The surface this nanobody covers on its target, a translation elongation factor-like protein from Anaerolineaceae, is a patch of largely hydrophobic strands bordered by a polar loop and a short helical turn. All structures and outcomes here are computed rather than measured, so every effect on binding is a prediction that no experiment has tested.

Target sequence: MEGKKVGEVVHYYDRISVAVIDVRGALKIGDTVHFLGHGSDFQQSISSMQIENEPILQANLGDMIALKTIKPVKRGTTLYVITD

Starting nanobody: QVQLQESGGGLVQAGGSLRLSCAASGRTFILAGMGWFRQAPGKEREFVAAVNLGDGRTYYADSVKGRFTISRDNAKNTVFLQMNSLKPEDTAVYYCAGREYPILHNTVEVYDYWGKGTQVTVSS

The two are predicted to dock like this:
């Protein structure tokens, strides 16, 4: 099940399990995302997204967001949205 | 590498004012935001104020809204914290902090650069 590329990890804060994502395509609450590359290959649901500590329901091209991840990810890891 | 240097701390009577400055040097172009945190003895470091260097938006802890103002110079290498109507509970070491990404402005963990701090003491 191939997904649409929606972003890339640009940084990871390990102590709080937060990835910084450069958003390149539409991403919304409820999406399942696939983190792929640089040793990562896992999926998770998006239950929250934040810009500057403000929760948002949708992110679009050009946004930089914070996502909490279930596993550590490295810079360069690509995010794909899996459509259901 | 970015280095941050605070100045302007001191002793002030309750109701008074102080202005803190933070000068950034080094690779300052990597900063997306700067902010102020404070730590009183026996307490955790807490958020005070932040500015997003890209769009100029400012953010404040509820305990300081209306009393403190964060600002920056045109070169974006110096930020200021104007502290008015100071209270004894504002007594703390104030730290300037810098972050590379414009996310989570009130979260200590996303600030990668810190000054050594400047003491502010507000007497009753």

Residues are numbered sequentially along each chain, without an antibody numbering scheme. On the target, the strands contribute V10, H11, Y13, V18, V20 and M64 to A66, the loop runs from Q50 to N53, and the helical turn carries R15 and I16. The nanobody lays its CDR3 across this surface, while its CDR2 meets the target's loop. All substitutions are in the nanobody.

What happens with P102A? In the starting design, this CDR3 proline rests against target M64.

Result: The candidate ranks far higher and becomes the best design so far. A102 lies against target E52 and forms a backbone-to-backbone hydrogen bond with it, and the neighboring I103 now pairs its backbone with target E52 and N53. Binder L104 trades target V18 for Q50, while binder Y101 loses a hydrogen bond to target R75 and binder H105 loses its backbone bond to E52. Proline has a constrained backbone and no amide hydrogen, so replacing it probably frees CDR3 to pair with the target's loop.

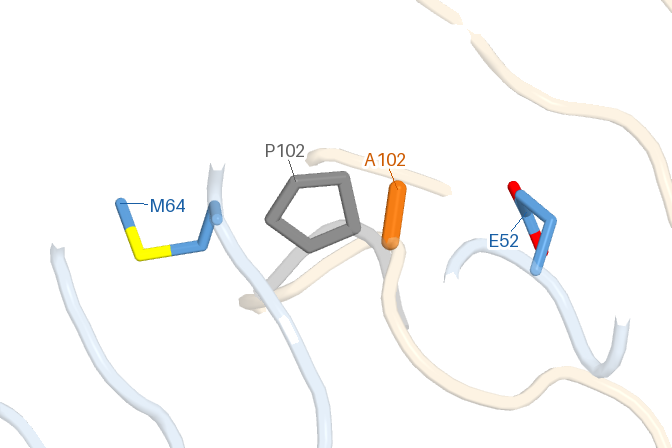
P102A beside target E52 and M64, with the old side chain in gray, the new one in orange and target residues in blue. Dashes in these pictures mark polar contacts in a single prediction; the description keeps to bonds found in a majority of the models.

How do R99H and I103L fare together? In CDR3, R99 forms a salt bridge with target E52, and I103 sits on target V20, M64, I65 and A66 while making its backbone bonds.

Result: The pair is predicted to be strongly deleterious. The model cannot place the nanobody reliably, so there are no new contacts to read. Histidine is shorter than arginine and mostly uncharged, and leucine branches differently from isoleucine, but this candidate cannot separate their effects.

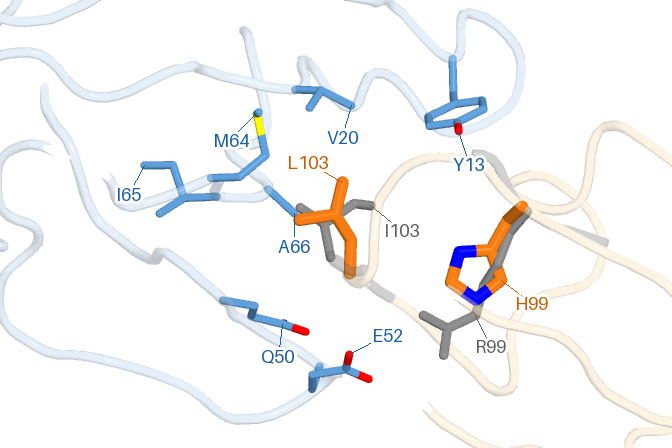
R99H and I103L, with target residues including V20, E52, M64 and A66.

What follows from N52R with Y59P in CDR2? Binder N52 hydrogen-bonds to target E52, and binder Y59 leans on that same glutamate.

Result: This is a much poorer predicted binder. R52 gains a salt bridge to target E52, but P59 makes no lasting contact, and binder A102 and H105 lose their hydrogen bonds to the E52 backbone. The long arginine may crowd the site, or the proline may distort CDR2. Either way, a new charge pair does not guarantee a better design.

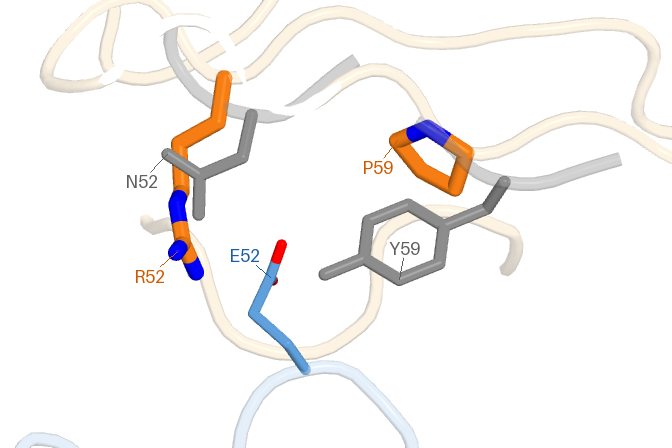
N52R and Y59P around target E52.

What about Y59W with E109D? Y59 touches target E52, and E109, in CDR3, rests on target I16.

Result: The candidate ranks higher, and both substitutions join P102A in the best design so far. W59 still lies against target E52. D109 keeps the contact with target I16 and adds a salt bridge to target R15, although binder H105 loses its hydrogen bond to the E52 backbone. The shorter acid may align better with R15 and the larger ring may cover E52 more fully, but neither can be credited alone.

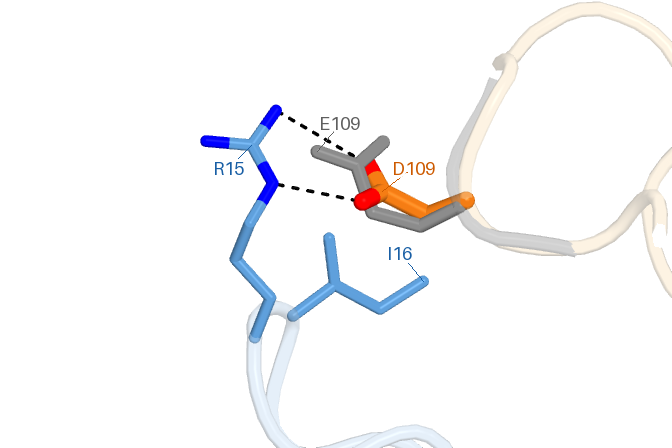
E109D next to target R15 and I16.

How does the design respond to N52F and A102I? Both old residues meet target E52, N52 through a hydrogen bond and A102 through packing and backbone pairing.

Result: It ranks far lower, and no dependable model of the complex emerges. Phenylalanine cannot replace the asparagine's hydrogen bond, and isoleucine adds bulk where the backbones meet. Either could be responsible.

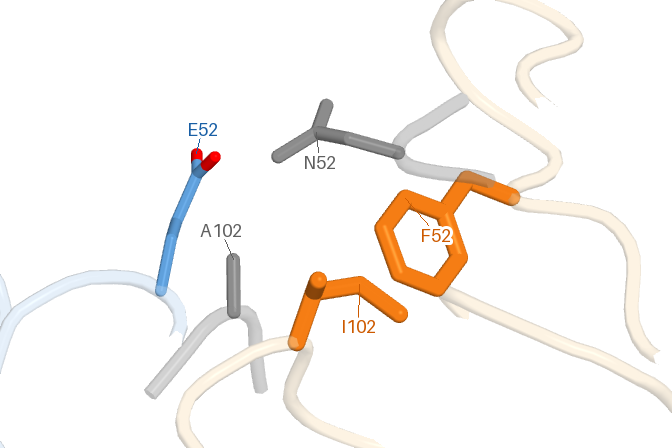
N52F and A102I near target E52.

What does Y101R do? This CDR3 tyrosine covers target V10, H11 and V20.

Result: The substitution is predicted to be highly deleterious. R101 reaches target H11 and V20 but no longer V10. Elsewhere, binder L104 leaves target Q50, and binder D112 loses the hydrogen bond it makes to target Y13 in the best design so far. A flexible, charged chain is probably a poor substitute for a flat ring on this largely nonpolar patch.

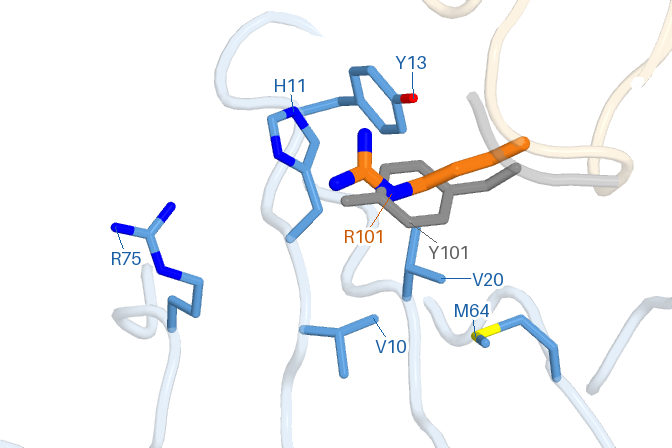
Y101R among target residues including V10, H11, V20 and R75.

What if A102I is combined with D109E? A102 pairs with target E52, while D109 bridges to target R15 and touches I16.

Result: The outcome is a far poorer predicted binder. I102 keeps the alanine's contacts, and binder H105 regains its bond to the E52 backbone. E109 touches target R15 and I16, but without the salt bridge. That loss is a plausible cause, though strain from the bulkier I102 may also contribute.

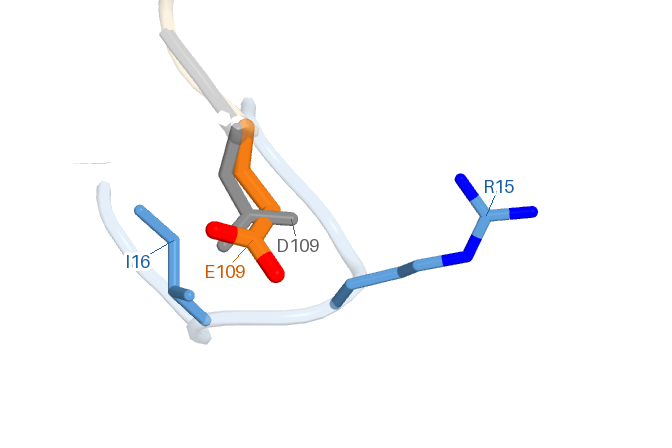
D109E beside target R15 and I16.

Where does N106G lead? The CDR3 asparagine hydrogen-bonds to target N53.

Result: The candidate ranks far below the best design so far. G106 only grazes target N53. Removing the side chain takes away a polar partner, and glycine's flexibility may also loosen CDR3.

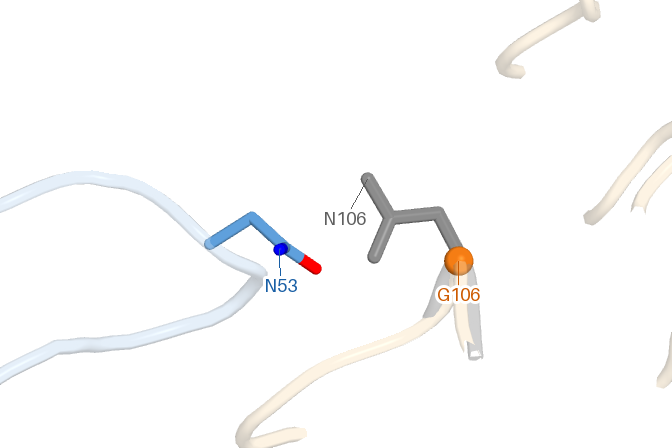
N106G opposite target N53.

What is the effect of I103V? The isoleucine fits against target V20, M64, I65 and A66, and its backbone pairs with target E52 and N53.

Result: The substitution is predicted to be neutral, and the design keeps I103. Valine preserves all of these contacts, although binder D112 loses its bond to target Y13. Both side chains are hydrophobic and branch at the beta carbon, which probably lets them support the same backbone shape.

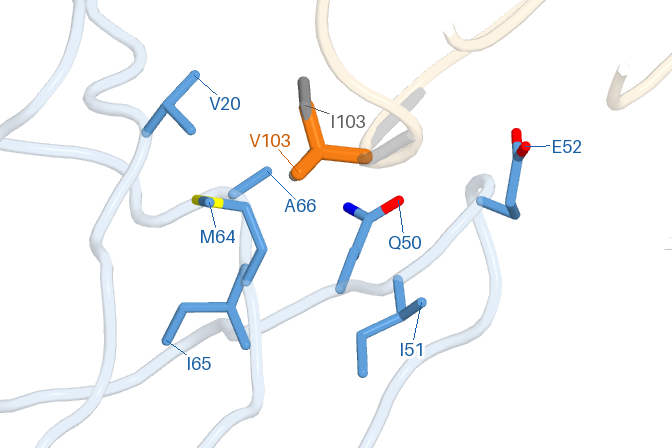
I103V with target residues including V20, E52, M64, I65 and A66.

How does Y101W compare? The tyrosine it replaces lies over target V10, H11 and V20.

Result: It ranks much lower. W101 keeps those contacts and also reaches target Y13 and M64, so the contacts alone do not explain the drop. The larger ring may fit awkwardly even as it touches more of the surface.

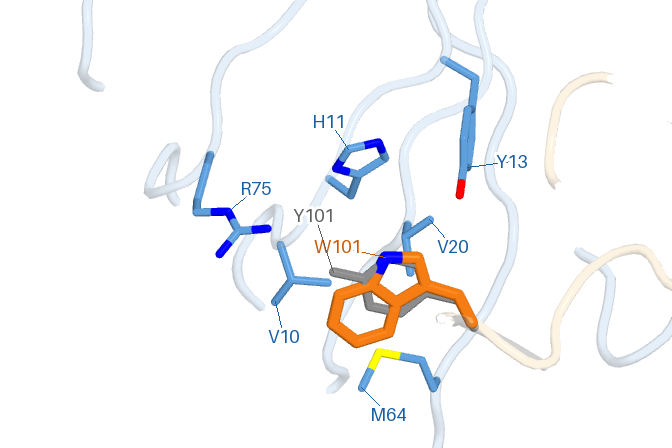
Y101W among target residues including V10, H11, Y13, V20 and M64.

And Y101S? Here serine takes the place of the ring on target V10, H11 and V20.

Result: The predicted effect is strongly deleterious, and the nanobody's position becomes uncertain. Serine offers a hydroxyl, as tyrosine does, but is probably too small to cover the patch.

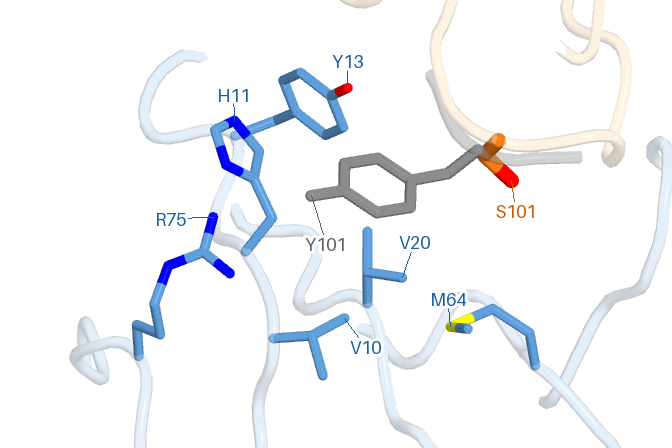
Y101S laid onto the earlier design's pose, near target V10, H11 and V20.

What comes of A102F? The alanine sits against target E52, backbone to backbone.

Result: This candidate is a much poorer predicted binder, with no trustworthy placement on the target. A phenyl ring may leave the backbones too little room to pair. Together with the proline comparison, this suggests that position 102 suits a small residue with a free backbone amide.

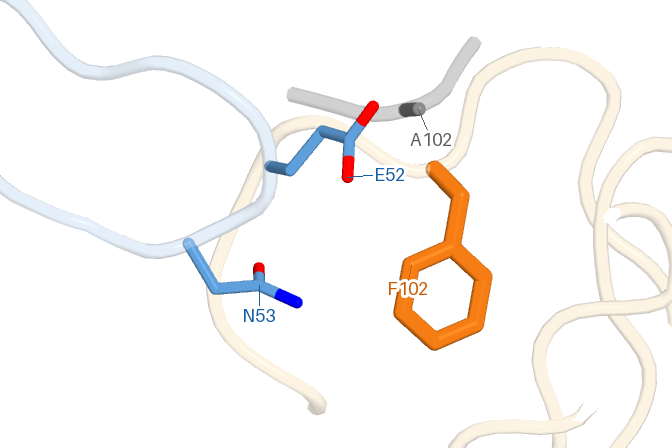
A102F close to target E52 and N53.

How does V110H fare? This CDR3 valine rests on target Y13.

Result: The candidate falls far down the ranking. H110 still touches target Y13 and forms a backbone hydrogen bond with it, while binder L104 loses contact with target Q50. These changes do not clearly account for so large a drop, though a bigger, more polar side chain may shift the way CDR3 sits.

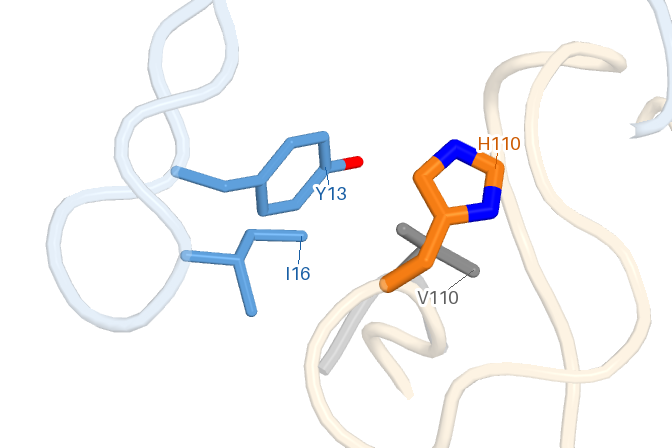
V110H beside target Y13 and I16.

What happens when Y101S is paired with D112N? Y101 covers target V10, H11 and V20, and D112, near the end of CDR3, hydrogen-bonds to target Y13.

Result: The combination ranks far lower and yields no reliable complex. Y101S does the same alone, so the candidate says little about removing the charge at position 112.

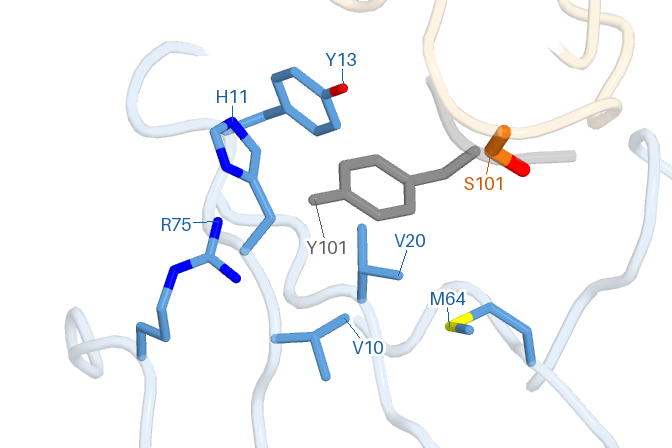
Y101S laid onto the earlier design's pose, with target residues including V10, H11, Y13 and V20.

What does R99Y change? The arginine supplies a salt bridge to target E52.

Result: A large deleterious effect is predicted. Y99 touches target E52 and hydrogen-bonds to it, but carries no positive charge. A neutral hydrogen bond appears to be an inadequate replacement for the charge pair.

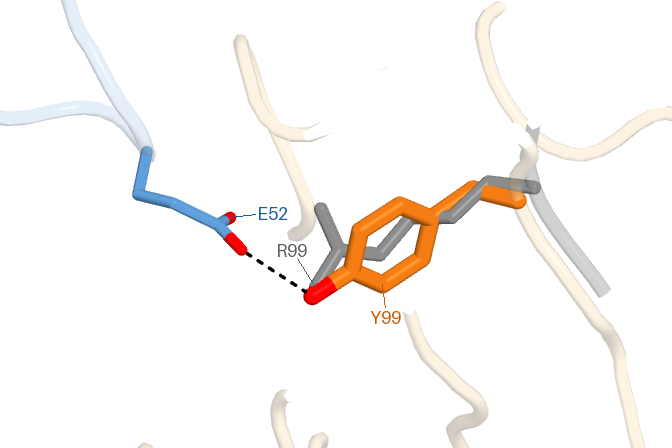
R99Y facing target E52.

How does R99H behave on its own? Again, the residue replaced is the arginine that bridges to target E52.

Result: It makes a far poorer predicted binder. H99 has no persistent contact with the target, and binder D112 loses its bond to target Y13. Histidine probably lacks both the reach and the charge needed here. This substitution could account for the earlier drop with I103L, leaving the leucine's own effect unknown.

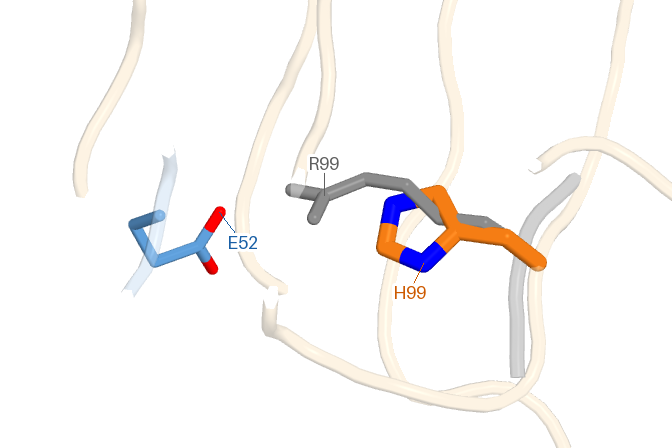
R99H near target E52.

What about N106R together with D109E? N106 hydrogen-bonds to target N53, while D109 bridges to target R15 and touches I16.

Result: The pair ranks much lower. R106 lies against target N53 and makes a backbone hydrogen bond with it, and E109 retains only target I16. Binder A102 loses its contacts with target E52, and binder I103 loses its backbone bond to that residue. The longer side chains may push CDR3 out of register, though their separate roles are unresolved.

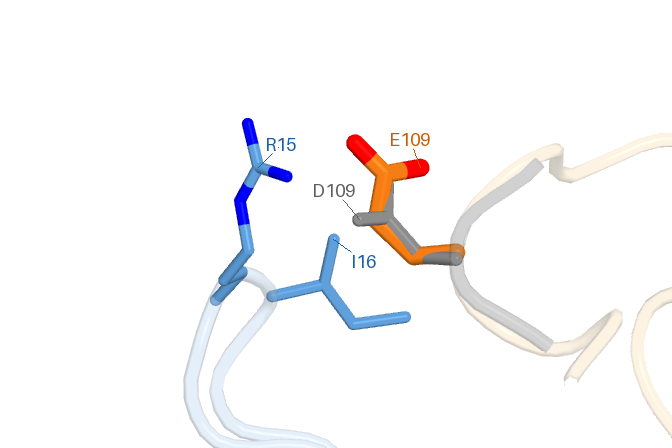
D109E with target R15 and I16.

How do Y101F and I103V work together? Y101 covers target V10, H11 and V20, and I103 sits on target V20, M64, I65 and A66.

Result: The candidate ranks about level with the best design so far, which stays unchanged. F101 and V103 keep the contacts of the residues they replace, including the backbone pairing, while the bond from binder D112 to target Y13 is lost. Since I103V alone is predicted to be neutral, the tyrosine's hydroxyl seems dispensable. The size and shape of its ring probably matter more.

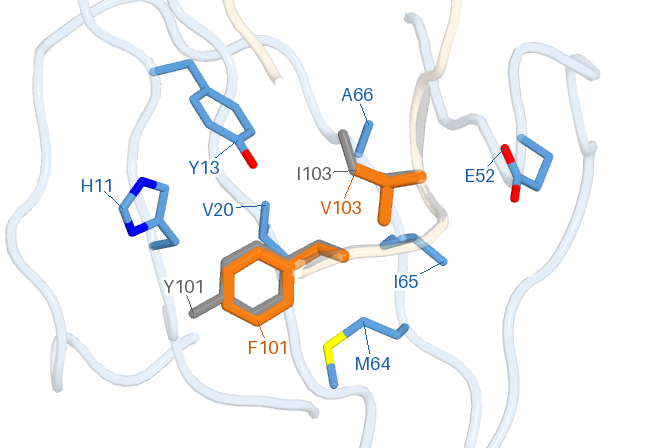
Y101F and I103V with target residues including H11, V20, M64 and A66.

What follows from W59N with R99H? Both old residues engage target E52, the tryptophan by packing and the arginine by a salt bridge.

Result: The combination is predicted to be severely deleterious, and the model finds no convincing way to seat the nanobody. R99H already ranks far lower alone, so any added cost of losing the tryptophan cannot be judged.

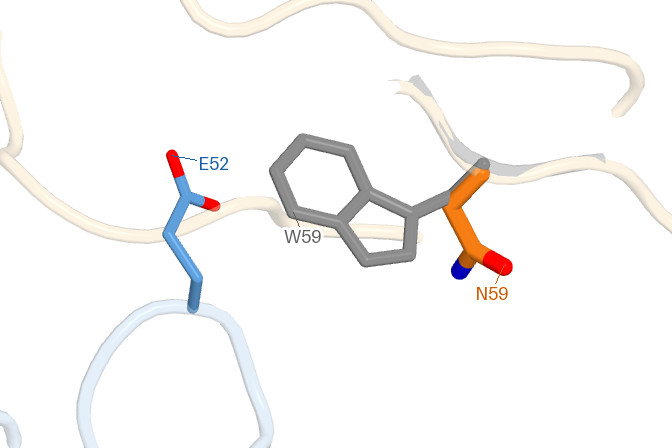
W59N laid onto the earlier design's pose, beside target E52.

The best design overall carries Y59W, P102A and E109D. It ranks far higher than the starting nanobody, and its interface is modeled with confidence.

Final sequence: QVQLQESGGGLVQAGGSLRLSCAASGRTFILAGMGWFRQAPGKEREFVAAVNLGDGRTWYADSVKGRFTISRDNAKNTVFLQMNSLKPEDTAVYYCAGREYAILHNTVDVYDYWGKGTQVTVSS

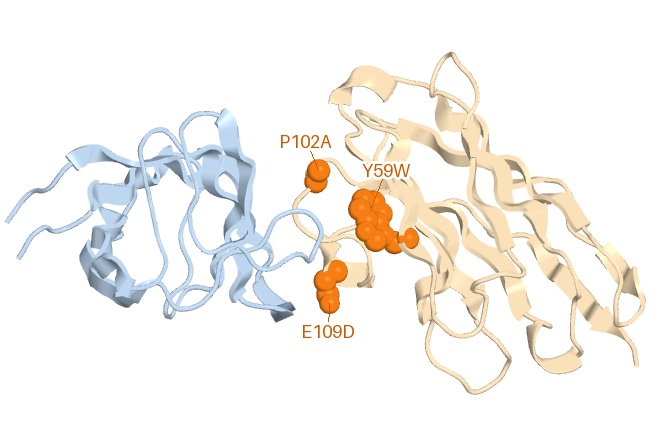
The whole final complex, with the target in pale blue, the binder in pale orange and the side chains that differ from the start as orange spheres.

The predictions favor a binder organized around target E52 and N53. Arginine at binder position 99 supplies the charge partner for E52, supported by N52 and W59, although those CDR2 positions are never varied alone. A small alanine at 102 and a beta-branched isoleucine or valine at 103 suit backbone pairing with the target's loop. Binder L104 and H105 lie along that loop, and the asparagine at 106 provides a hydrogen bond to target N53.

On the strands, the predictions favor tyrosine or phenylalanine at binder position 101 over target V10, H11 and V20, with the hydrophobic residue at 103 against target V20 and M64 to A66. At the edge, valine at 110 suits target Y13, and aspartate at 109 bridges to target R15 where glutamate does not. The bond from binder D112 to target Y13 appears less important, since candidates that lose it can rank about the same.

The models argue against proline or phenylalanine at 102, histidine or tyrosine at 99, arginine, serine or tryptophan at 101, glycine at 106 and histidine at 110. On this surface, they favor side chains of the right size and charge that preserve the backbone pairing over those that simply touch more of the target.